Q: The target is a response regulator receiver protein from Desulfonatronospira, possibly just one domain of it: MTTSQVLFISTEDHDEQVQNMLVDYGVQVTKISSMQELKEPETKGEYSIVFLDLDLPCVSNNSIYWLRKMTGQAWIIGLSSKRYHPELKESMRSDIFAVLGKPAHSRELQYCLHSLFDLQDG

The starting antibody Fv, with heavy (HC) and light (LC) chains each numbered sequentially, is: VH: EVQLVESGGGLMRPGGSLKLSCAASGFTFSDYDMSWVRQTPEKRLEWVAYISDDGEDIYYADTEKGRFTISRDNAKNTLYLQLSSLKIEDTAMYYCVRILYAVKLLEYWGQGTSVTVSS VL: DIKMTQSPSSMYASLGERVTFTCKASQDISGHVSWFQQRPGKSPKTLIYRAQFRHDGVPSRFSGSGSGQDYSLTISSLEYEDMGVYFCLQDYDEPYTFGGGTKLELK

Predicted complex (target, then binder):
Amino acid sequence: MTTSQVLFISTEDHDEQVQNMLVDYGVQVTKISSMQELKEPETKGEYSIVFLDLDLPCVSNNSIYWLRKMTGQAWIIGLSSKRYHPELKESMRSDIFAVLGKPAHSRELQYCLHSLFDLQDG
Amino acid sequence: EVQLVESGGGLMRPGGSLKLSCAASGFTFSDYDMSWVRQTPEKRLEWVAYISDDGEDIYYADTEKGRFTISRDNAKNTLYLQLSSLKIEDTAMYYCVRILYAVKLLEYWGQGTSVTVSS
Amino acid sequence: DIKMTQSPSSMYASLGERVTFTCKASQDISGHVSWFQQRPGKSPKTLIYRAQFRHDGVPSRFSGSGSGQDYSLTISSLEYEDMGVYFCLQDYDEPYTFGGGTKLELK
Repeated sequence: MTTSQVLFISTEDHDEQVQNMLVDYGVQVTKISSMQELKEPETKGEYSIVFLDLDLPCVSNNSIYWLRKMTGQAWIIGLSSKRYHPELKESMRSDIFAVLGKPAHSRELQYCLHSLFDLQDG
Repeated sequence: EVQLVESGGGLMRPGGSLKLSCAASGFTFSDYDMSWVRQTPEKRLEWVAYISDDGEDIYYADTEKGRFTISRDNAKNTLYLQLSSLKIEDTAMYYCVRILYAVKLLEYWGQGTSVTVSS
Repeated sequence: DIKMTQSPSSMYASLGERVTFTCKASQDISGHVSWFQQRPGKSPKTLIYRAQFRHDGVPSRFSGSGSGQDYSLTISSLEYEDMGVYFCLQDYDEPYTFGGGTKLELK
């Protein structure tokens, strides 16, 4: 049996809420501070879900496109302090599954995780 | 239990004005984006307006240009739609809809309130 | 504006049958499709979002699929409570637009 791999790309500690909720899913969680760390052998690989802090300065349509490629087409959930991301319109249409606030509303976070893990059962 | 109860619909003449309300209960209203969606007598569904949880982001469909105003009062757990300069084509059932922001999901629909515009 | 075309406008099926609804977008919408059920005299209910994900509480007999411009909603085994009108919606680009609906009637 392969344990699902979840990746966090964030420099902040606000992801503790998400990690606590993930305990019930029996997943492997990796946290890194930048997309560049995905080049390193210990973090390189396929991931089921990526939580990406959209407030990070390196975030762009191009970097999100490549993030999805580098992670084996992972489902990307954005974490954002903002409600409106016009610079990421292409990513919102093609690569980002969902966007959560900081802190995430528990109901929305639970909904996203339930949806994505039910898909894996199929 | 989540509830959305619309009210304020009625029979109007063209050019009139009407204010619709949607009373929300069973959830933290201020955490959710909201929308109005209408269903015409031909059963077509049309998105009307959107408002963010804090009321700072508001969007309207093109057909409502300048005639409709969406607003919310988070202290009263109430969503509003002000309809002005009513036209016959505004005749519809108006639904209050709770939005799951993360995925832009029309998650929960109210019962609807009926607006009829005729001369 | 993106046009969502649903055809046929109505169909008949028997209990236990597999039923498939189709929705065609006027352009590629990258899976930004939701499906709704409206039972007679009721408000719409959300069934599927992002082409393939079931909304909470939706029975597993409902599934969604499709890509590009072509999307489908399937009921694997029709039950009596599935009677009503089924709508699709695109949220790829504003204004968000609904299909015209397909009415499902039992034989």

How does it sit?

A: Every structure and effect here is a model's prediction, with no binding measurements behind it. Residues without an HC or LC label are the target's. HC CDR3 lies against the strand at A98 and V99 and the helix bearing E108 and Y111. LC CDR2 covers F97 and nearby hydrophobic residues, while acidic side chains pair with R83, R93 and R107.

Q: The first mutant combines HC D57E and LC R50V. HC D57 grazes R83, and LC R50 hydrogen-bonds to the F97 backbone. What happens?

A: Predicted affinity is lower than for the start, which remains the reference. HC E57 packs against R83 and LC V50 against F97. Valine's side chain cannot donate the hydrogen bond, a possible cause.

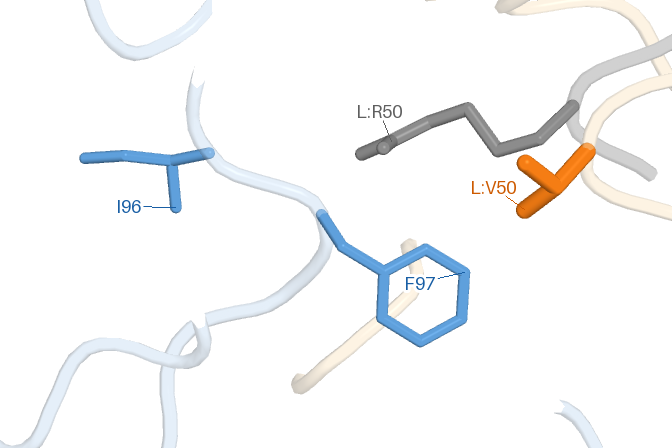
LC R50V beside target I96 and F97, with the old side chain gray, the new one orange and target residues blue. In every panel, a dashed line is a polar contact in that particular model; the discussion ignores those that don't recur across predictions.

Q: What about HC D31L, D33H and L100V? The original residues respectively touch H105, form a salt bridge with R83, and pack against E108 and Y111.

A: The modelled interaction gets weaker. HC L31 bonds to H105 through its backbone, HC H33 bonds to E108, and HC V100 keeps leucine's partners. Losing the salt bridge and the backbone pairing of HC A102 with V99 probably outweighs those gains.

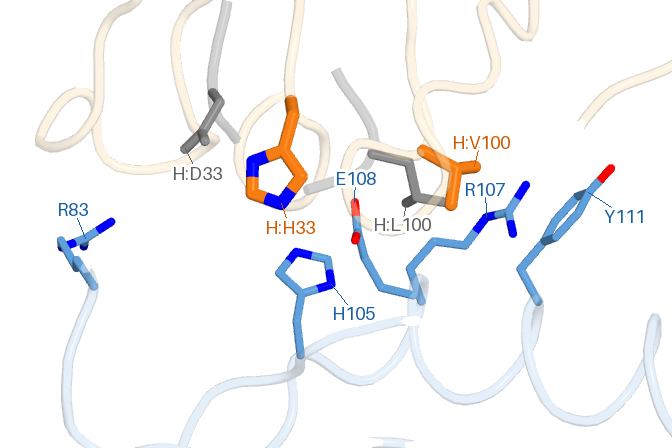
HC L100V and D33H with target R83, H105, R107, E108 and Y111.

Q: Consider HC D53N, HC Y101F and LC R54K. HC D53 pairs with R83, HC Y101 contacts R83, V99 and E108, and LC R54 brushes Y111.

A: The set is predicted to be tolerated, leaving the reference in place. HC N53 loses the salt bridge, HC F101 keeps its R83 packing and backbone bond to E108, and LC K54 stays marginal. That salt bridge seems dispensable.

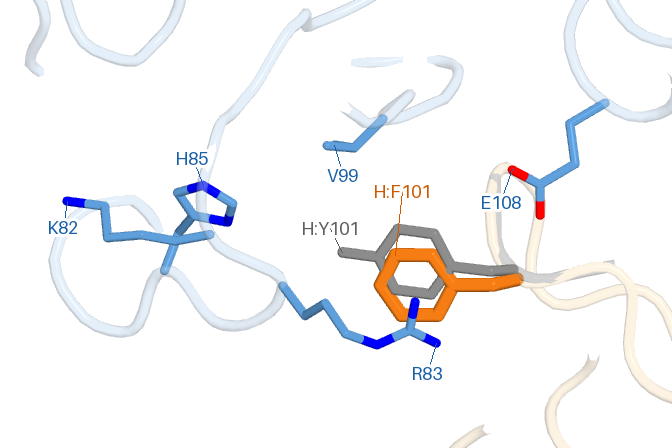
HC Y101F among target K82, R83, H85, V99 and E108.

Q: And HC L100Y with LC R54S, replacing the leucine against E108 and Y111 and the arginine that skims Y111?

A: Predicted affinity is much lower. HC Y100 additionally reaches R107, whose salt bridge with HC E107 disappears, and LC H55 stops packing on Y111. LC S54 remains peripheral, so crowding by the larger ring is the likelier explanation.

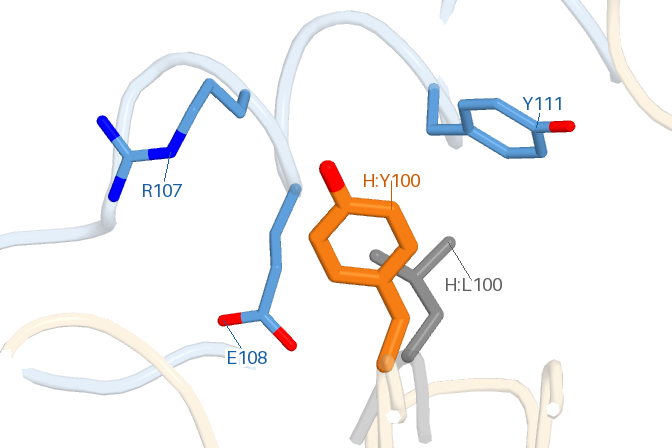
HC L100Y against target R107, E108 and Y111.

Q: How do HC D57H, LC R54K and LC D56M fare? The first two positions hardly reach the target, while LC D56 pairs with R107 and touches Y111.

A: They are predicted to improve binding, making this the reference. HC H57 packs against Y84, LC M56 lies on Y111 and H114, and LC K54 still contributes little contact. Added packing may repay the lost salt bridge, though no change is isolated.

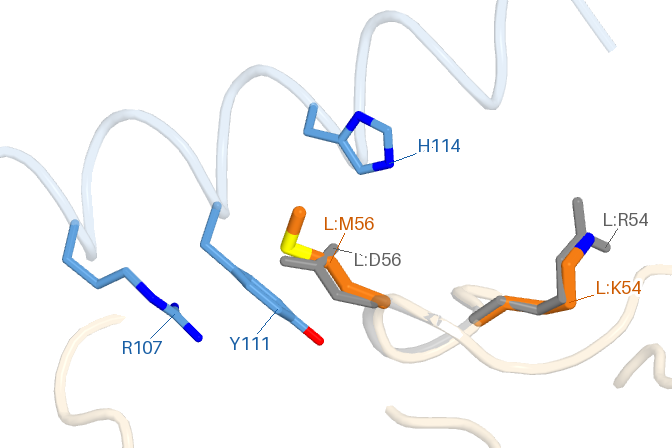
LC D56M and R54K near target R107, Y111 and H114.

Q: Take LC S30L, Y49A and R50S. LC S30 skims R93 and S94, framework residue LC Y49 packs on F97 and Y111 and bonds to S115, and LC R50 bonds to the F97 backbone.

A: This is computed to be unfavorable. LC L30 gains S94, but LC A49 and LC S50 scarcely reach the target, and neighboring contacts with Y111 fade. The short side chains probably leave this patch underfilled.

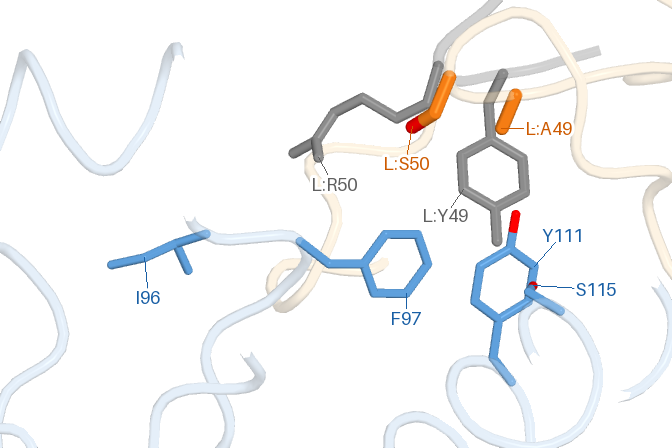
LC Y49A and R50S facing target I96, F97, Y111 and S115.

Q: Suppose HC D53N and Y101F, both at R83, accompany LC M56D, which replaces the methionine on Y111 and H114.

A: Predicted affinity is about the same, so the reference stands. HC N53 loses its salt bridge, and HC F101 loses a bond to the R83 backbone but touches Y84. LC D56 regains R107. These trades may cancel, and methionine looks nonessential.

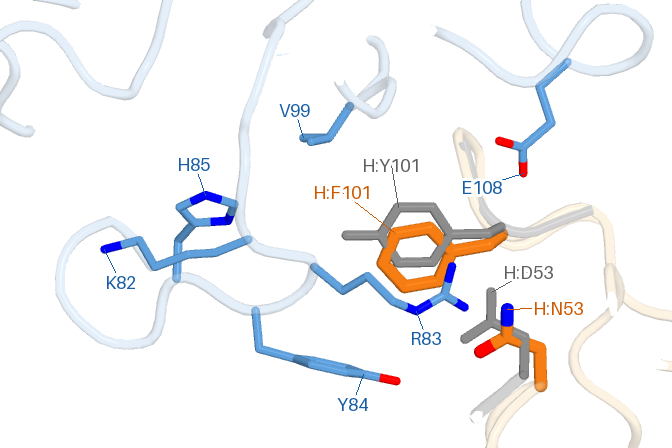
HC Y101F and D53N with target K82, R83, Y84, H85, V99 and E108.

Q: What of HC A102M with LC Y92D? HC A102 makes backbone bonds to V99 and E108, and LC Y92 packs on and bonds to R93.

A: The pair is predicted to be tolerated, without displacing the reference. HC M102 reaches A98, L100, E108, Y111 and C112 but loses those backbone bonds. LC D92 forms a salt bridge with R93. Gains and losses plausibly balance.

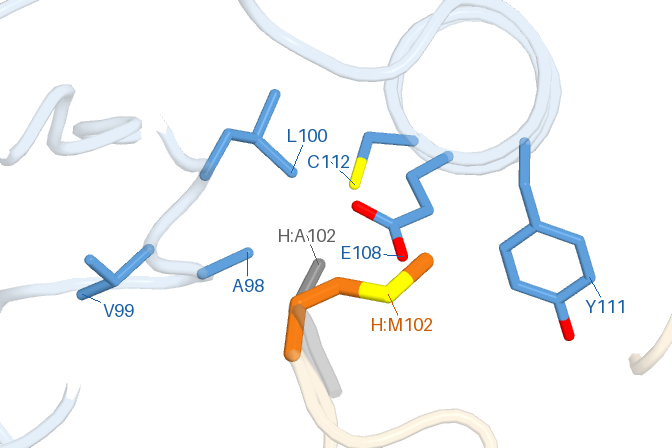
HC A102M among target A98, V99, L100, E108, Y111 and C112.

Q: LC Y49H and H55Y exchange two rings. Both original residues touch Y111, and LC Y49 also contacts F97 and S115. What follows?

A: The modelled interaction gets stronger, and this mutant becomes the reference. LC H49 now bonds to Y111 and LC Y55 to R107, with both packing on Y111. HC Y32 also settles against H105 and R107. The exchanged rings may fit this helix better as a pair.

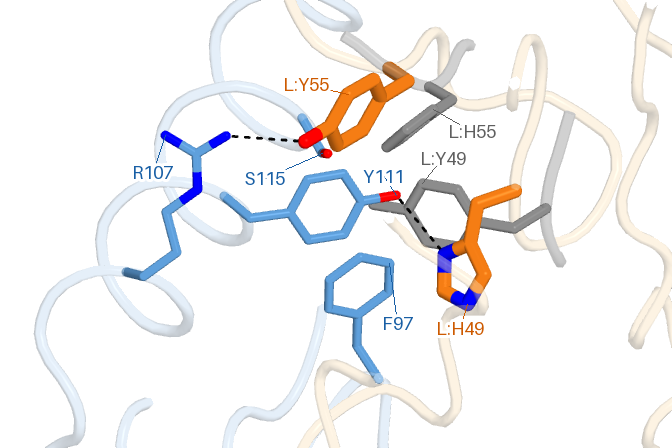
LC Y49H and H55Y around target F97, R107, Y111 and S115.

Q: Now HC V103P, HC L106F and LC M56D. HC V103 packs on F97, A98 and Y111, HC L106 has no stable target contact, and LC M56 touches Y111 and H114.

A: They are predicted to impair binding. HC P103 keeps valine's partners, HC F106 stays off the target, and LC D56 pairs with R107. However, HC A102 loses its backbone bond to V99. Proline may distort the loop, since LC M56D appeared in a tolerated mutant.

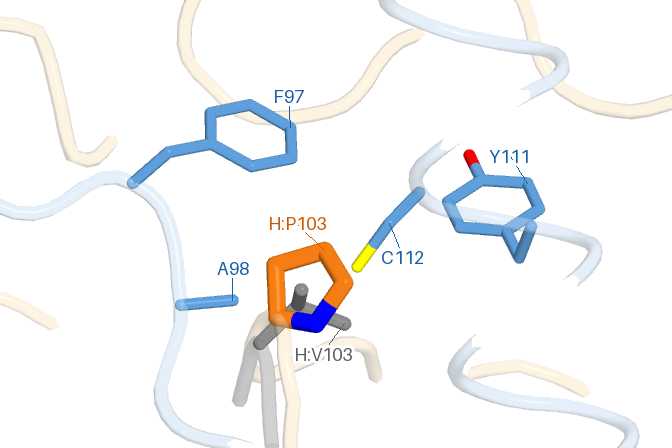
HC V103P beside target F97, A98, Y111 and C112.

Q: What if HC Y101F comes with LC V33L? The tyrosine bonds to R83 and E108, and the valine makes no lasting target contact.

A: Predicted affinity hardly moves, and the reference is kept. HC F101 trades the R83 hydrogen bond for Y84 packing, while LC L33 stays away. The hydroxyl appears optional.

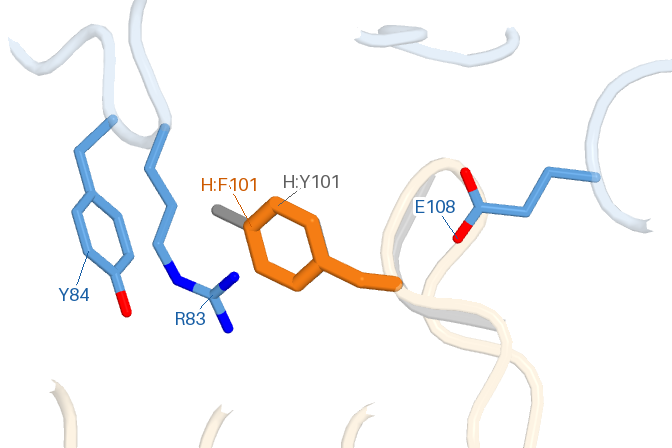
HC Y101F with target R83, Y84 and E108.

Q: And HC H57V, LC R50I and LC M56W? Beforehand, HC H57 packs on R83 and Y84, LC R50 bonds to the F97 backbone, and LC M56 touches Y111 and H114.

A: The combination is predicted to be damaging. LC W56 spreads across R107, Q110, Y111 and H114, but HC V57 loses contact and LC I50 only packs on F97. Broader coverage apparently cannot offset those losses.

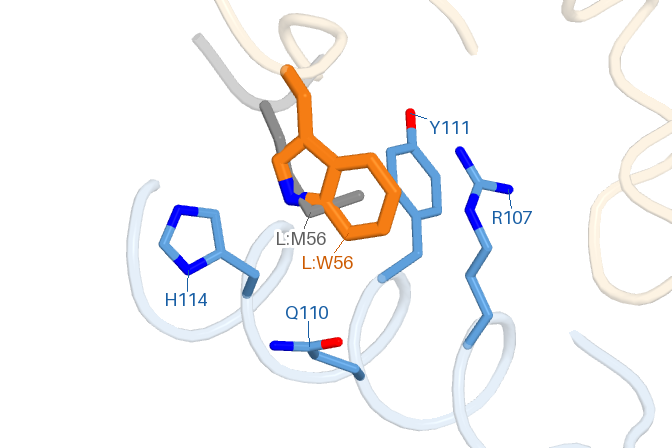
LC M56W over target R107, Q110, Y111 and H114.

Q: HC S52W and LC S30K enlarge serines that just graze R83 and R93, respectively. Does that matter?

A: The modelled interaction is essentially unchanged, so neither is carried forward. HC W52 packs on R83 and LC K30 on R93. Extra contact with these flexible arginines may be worth little by itself.

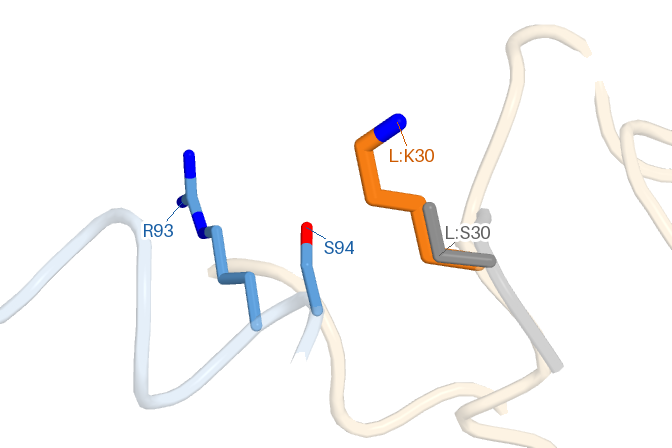
LC S30K near target R93 and S94.

Q: What about HC R98V, HC L105M and LC S30G? HC R98 sits near the like-charged R107, HC L105 packs on Y111, and LC S30 skims R93.

A: Predicted affinity is lower. HC V98 removes the charge opposition, HC M105 retains Y111, and LC G30 stays marginal. Packing of HC A102 on L100 and LC H49 on Y111 is lost. Perhaps HC R98 supports the loop, but the contacts leave the cause uncertain.

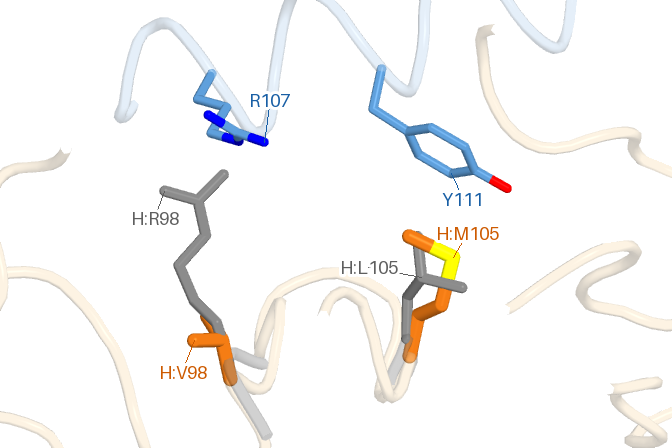
HC L105M and R98V with target R107 and Y111.

Q: Consider HC V103L, LC F53L and LC M56I. HC V103 touches F97, A98 and Y111, LC F53 covers W75, F97, S115, L116 and L119, and LC M56 touches Y111 and H114.

A: These changes are computed to be unfavorable. HC L103 adds C112, but LC L53 keeps only F97 and L119, and LC I56 loses H114. Leucine probably fills the hydrophobic patch less well than the phenyl ring.

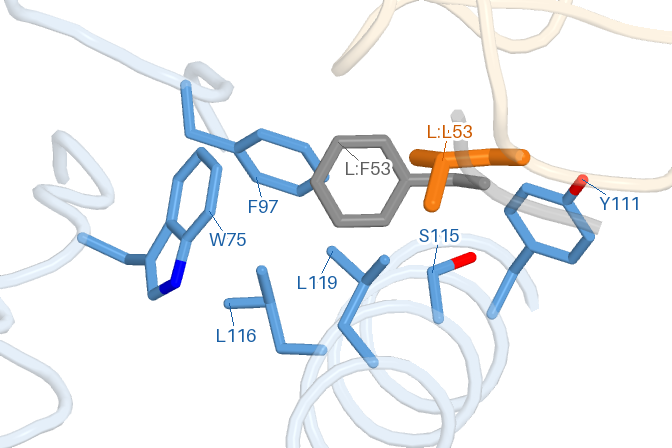
LC F53L among target W75, F97, Y111, S115, L116 and L119.

Q: How does HC Y32L with LC H49Y fare? HC Y32 packs on H105 and R107, and LC H49 bonds to Y111.

A: The modelled interaction gets much weaker. HC L32 only brushes E108, and HC A102 loses its backbone bond to that residue. LC Y49 recovers F97 and S115, but now alongside LC Y55. Lost packing at HC 32 and crowding between the tyrosines are both plausible causes.

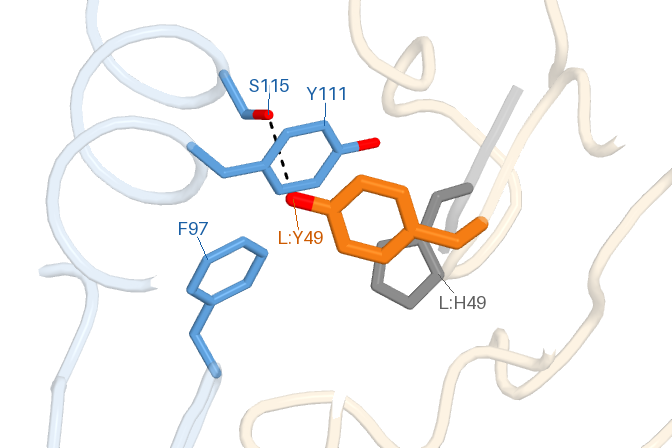
LC H49Y beside target F97, Y111 and S115.

Q: And HC Y101F with LC D91H and Y92E? HC Y101 bonds to R83 and E108, LC D91 has no persistent target contact, and LC Y92 packs on R93.

A: The set is predicted to be advantageous and becomes the reference. HC F101 packs on R83 and Y84, and LC H91 stays off the target. LC E92 and LC D28 form salt bridges with R93 as LC D93 lets go. Since HC Y101F repeatedly appears in neutral mutants, the LC changes are the likelier source, perhaps by rearranging the charges around R93.

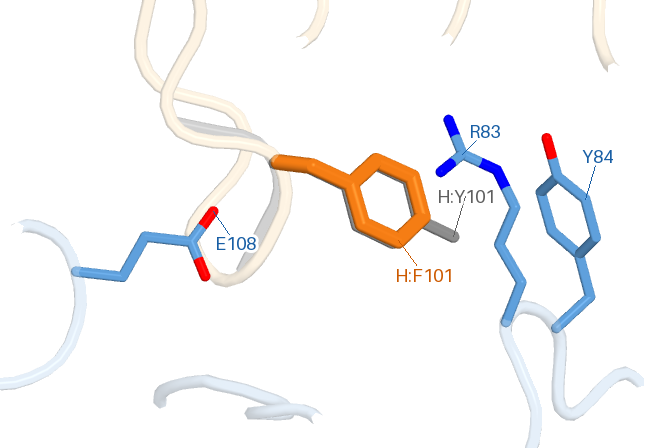
HC Y101F against target R83, Y84 and E108.

Q: Which design is best overall?

A: That mutant, with a confidently modelled interface and much higher predicted affinity than the start. It carries HC D57H and Y101F, plus LC Y49H, R54K, H55Y, D56M, D91H and Y92E: VH: EVQLVESGGGLMRPGGSLKLSCAASGFTFSDYDMSWVRQTPEKRLEWVAYISDDGEHIYYADTEKGRFTISRDNAKNTLYLQLSSLKIEDTAMYYCVRILFAVKLLEYWGQGTSVTVSS VL: DIKMTQSPSSMYASLGERVTFTCKASQDISGHVSWFQQRPGKSPKTLIHRAQFKYMGVPSRFSGSGSGQDYSLTISSLEYEDMGVYFCLQHEDEPYTFGGGTKLELK

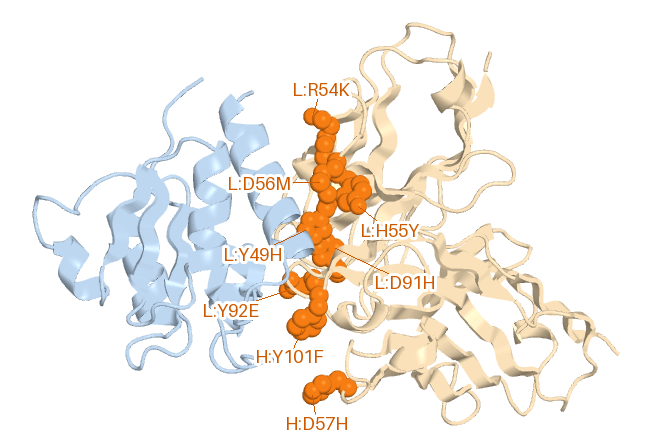
The final complex, with the target pale blue, the binder pale orange and side chains differing from the start as orange spheres.

Q: What does this target want from a binder?

A: The predictions favor close packing around F97 and Y111, with an aromatic ring at LC 53, histidine at LC 49 paired with tyrosine at LC 55, and arginine at LC 50 to bond with the target backbone. They favor moderate hydrophobic side chains at HC 100 and 103, in a loop that keeps its backbone bonds to V99 and E108. Around that core, rings at HC 32, 57 and 101 cover H105, R107, R83 and Y84, while acids at HC 33, HC 107 and LC 92 meet the target's arginines.

Because the changes come in groups, individual assignments remain inferences. The predictions argue against bulk at HC 100, proline at HC 103, stripping side chains back at LC 49, 50 or 53, and replacing HC Y32 or R98 with aliphatic residues.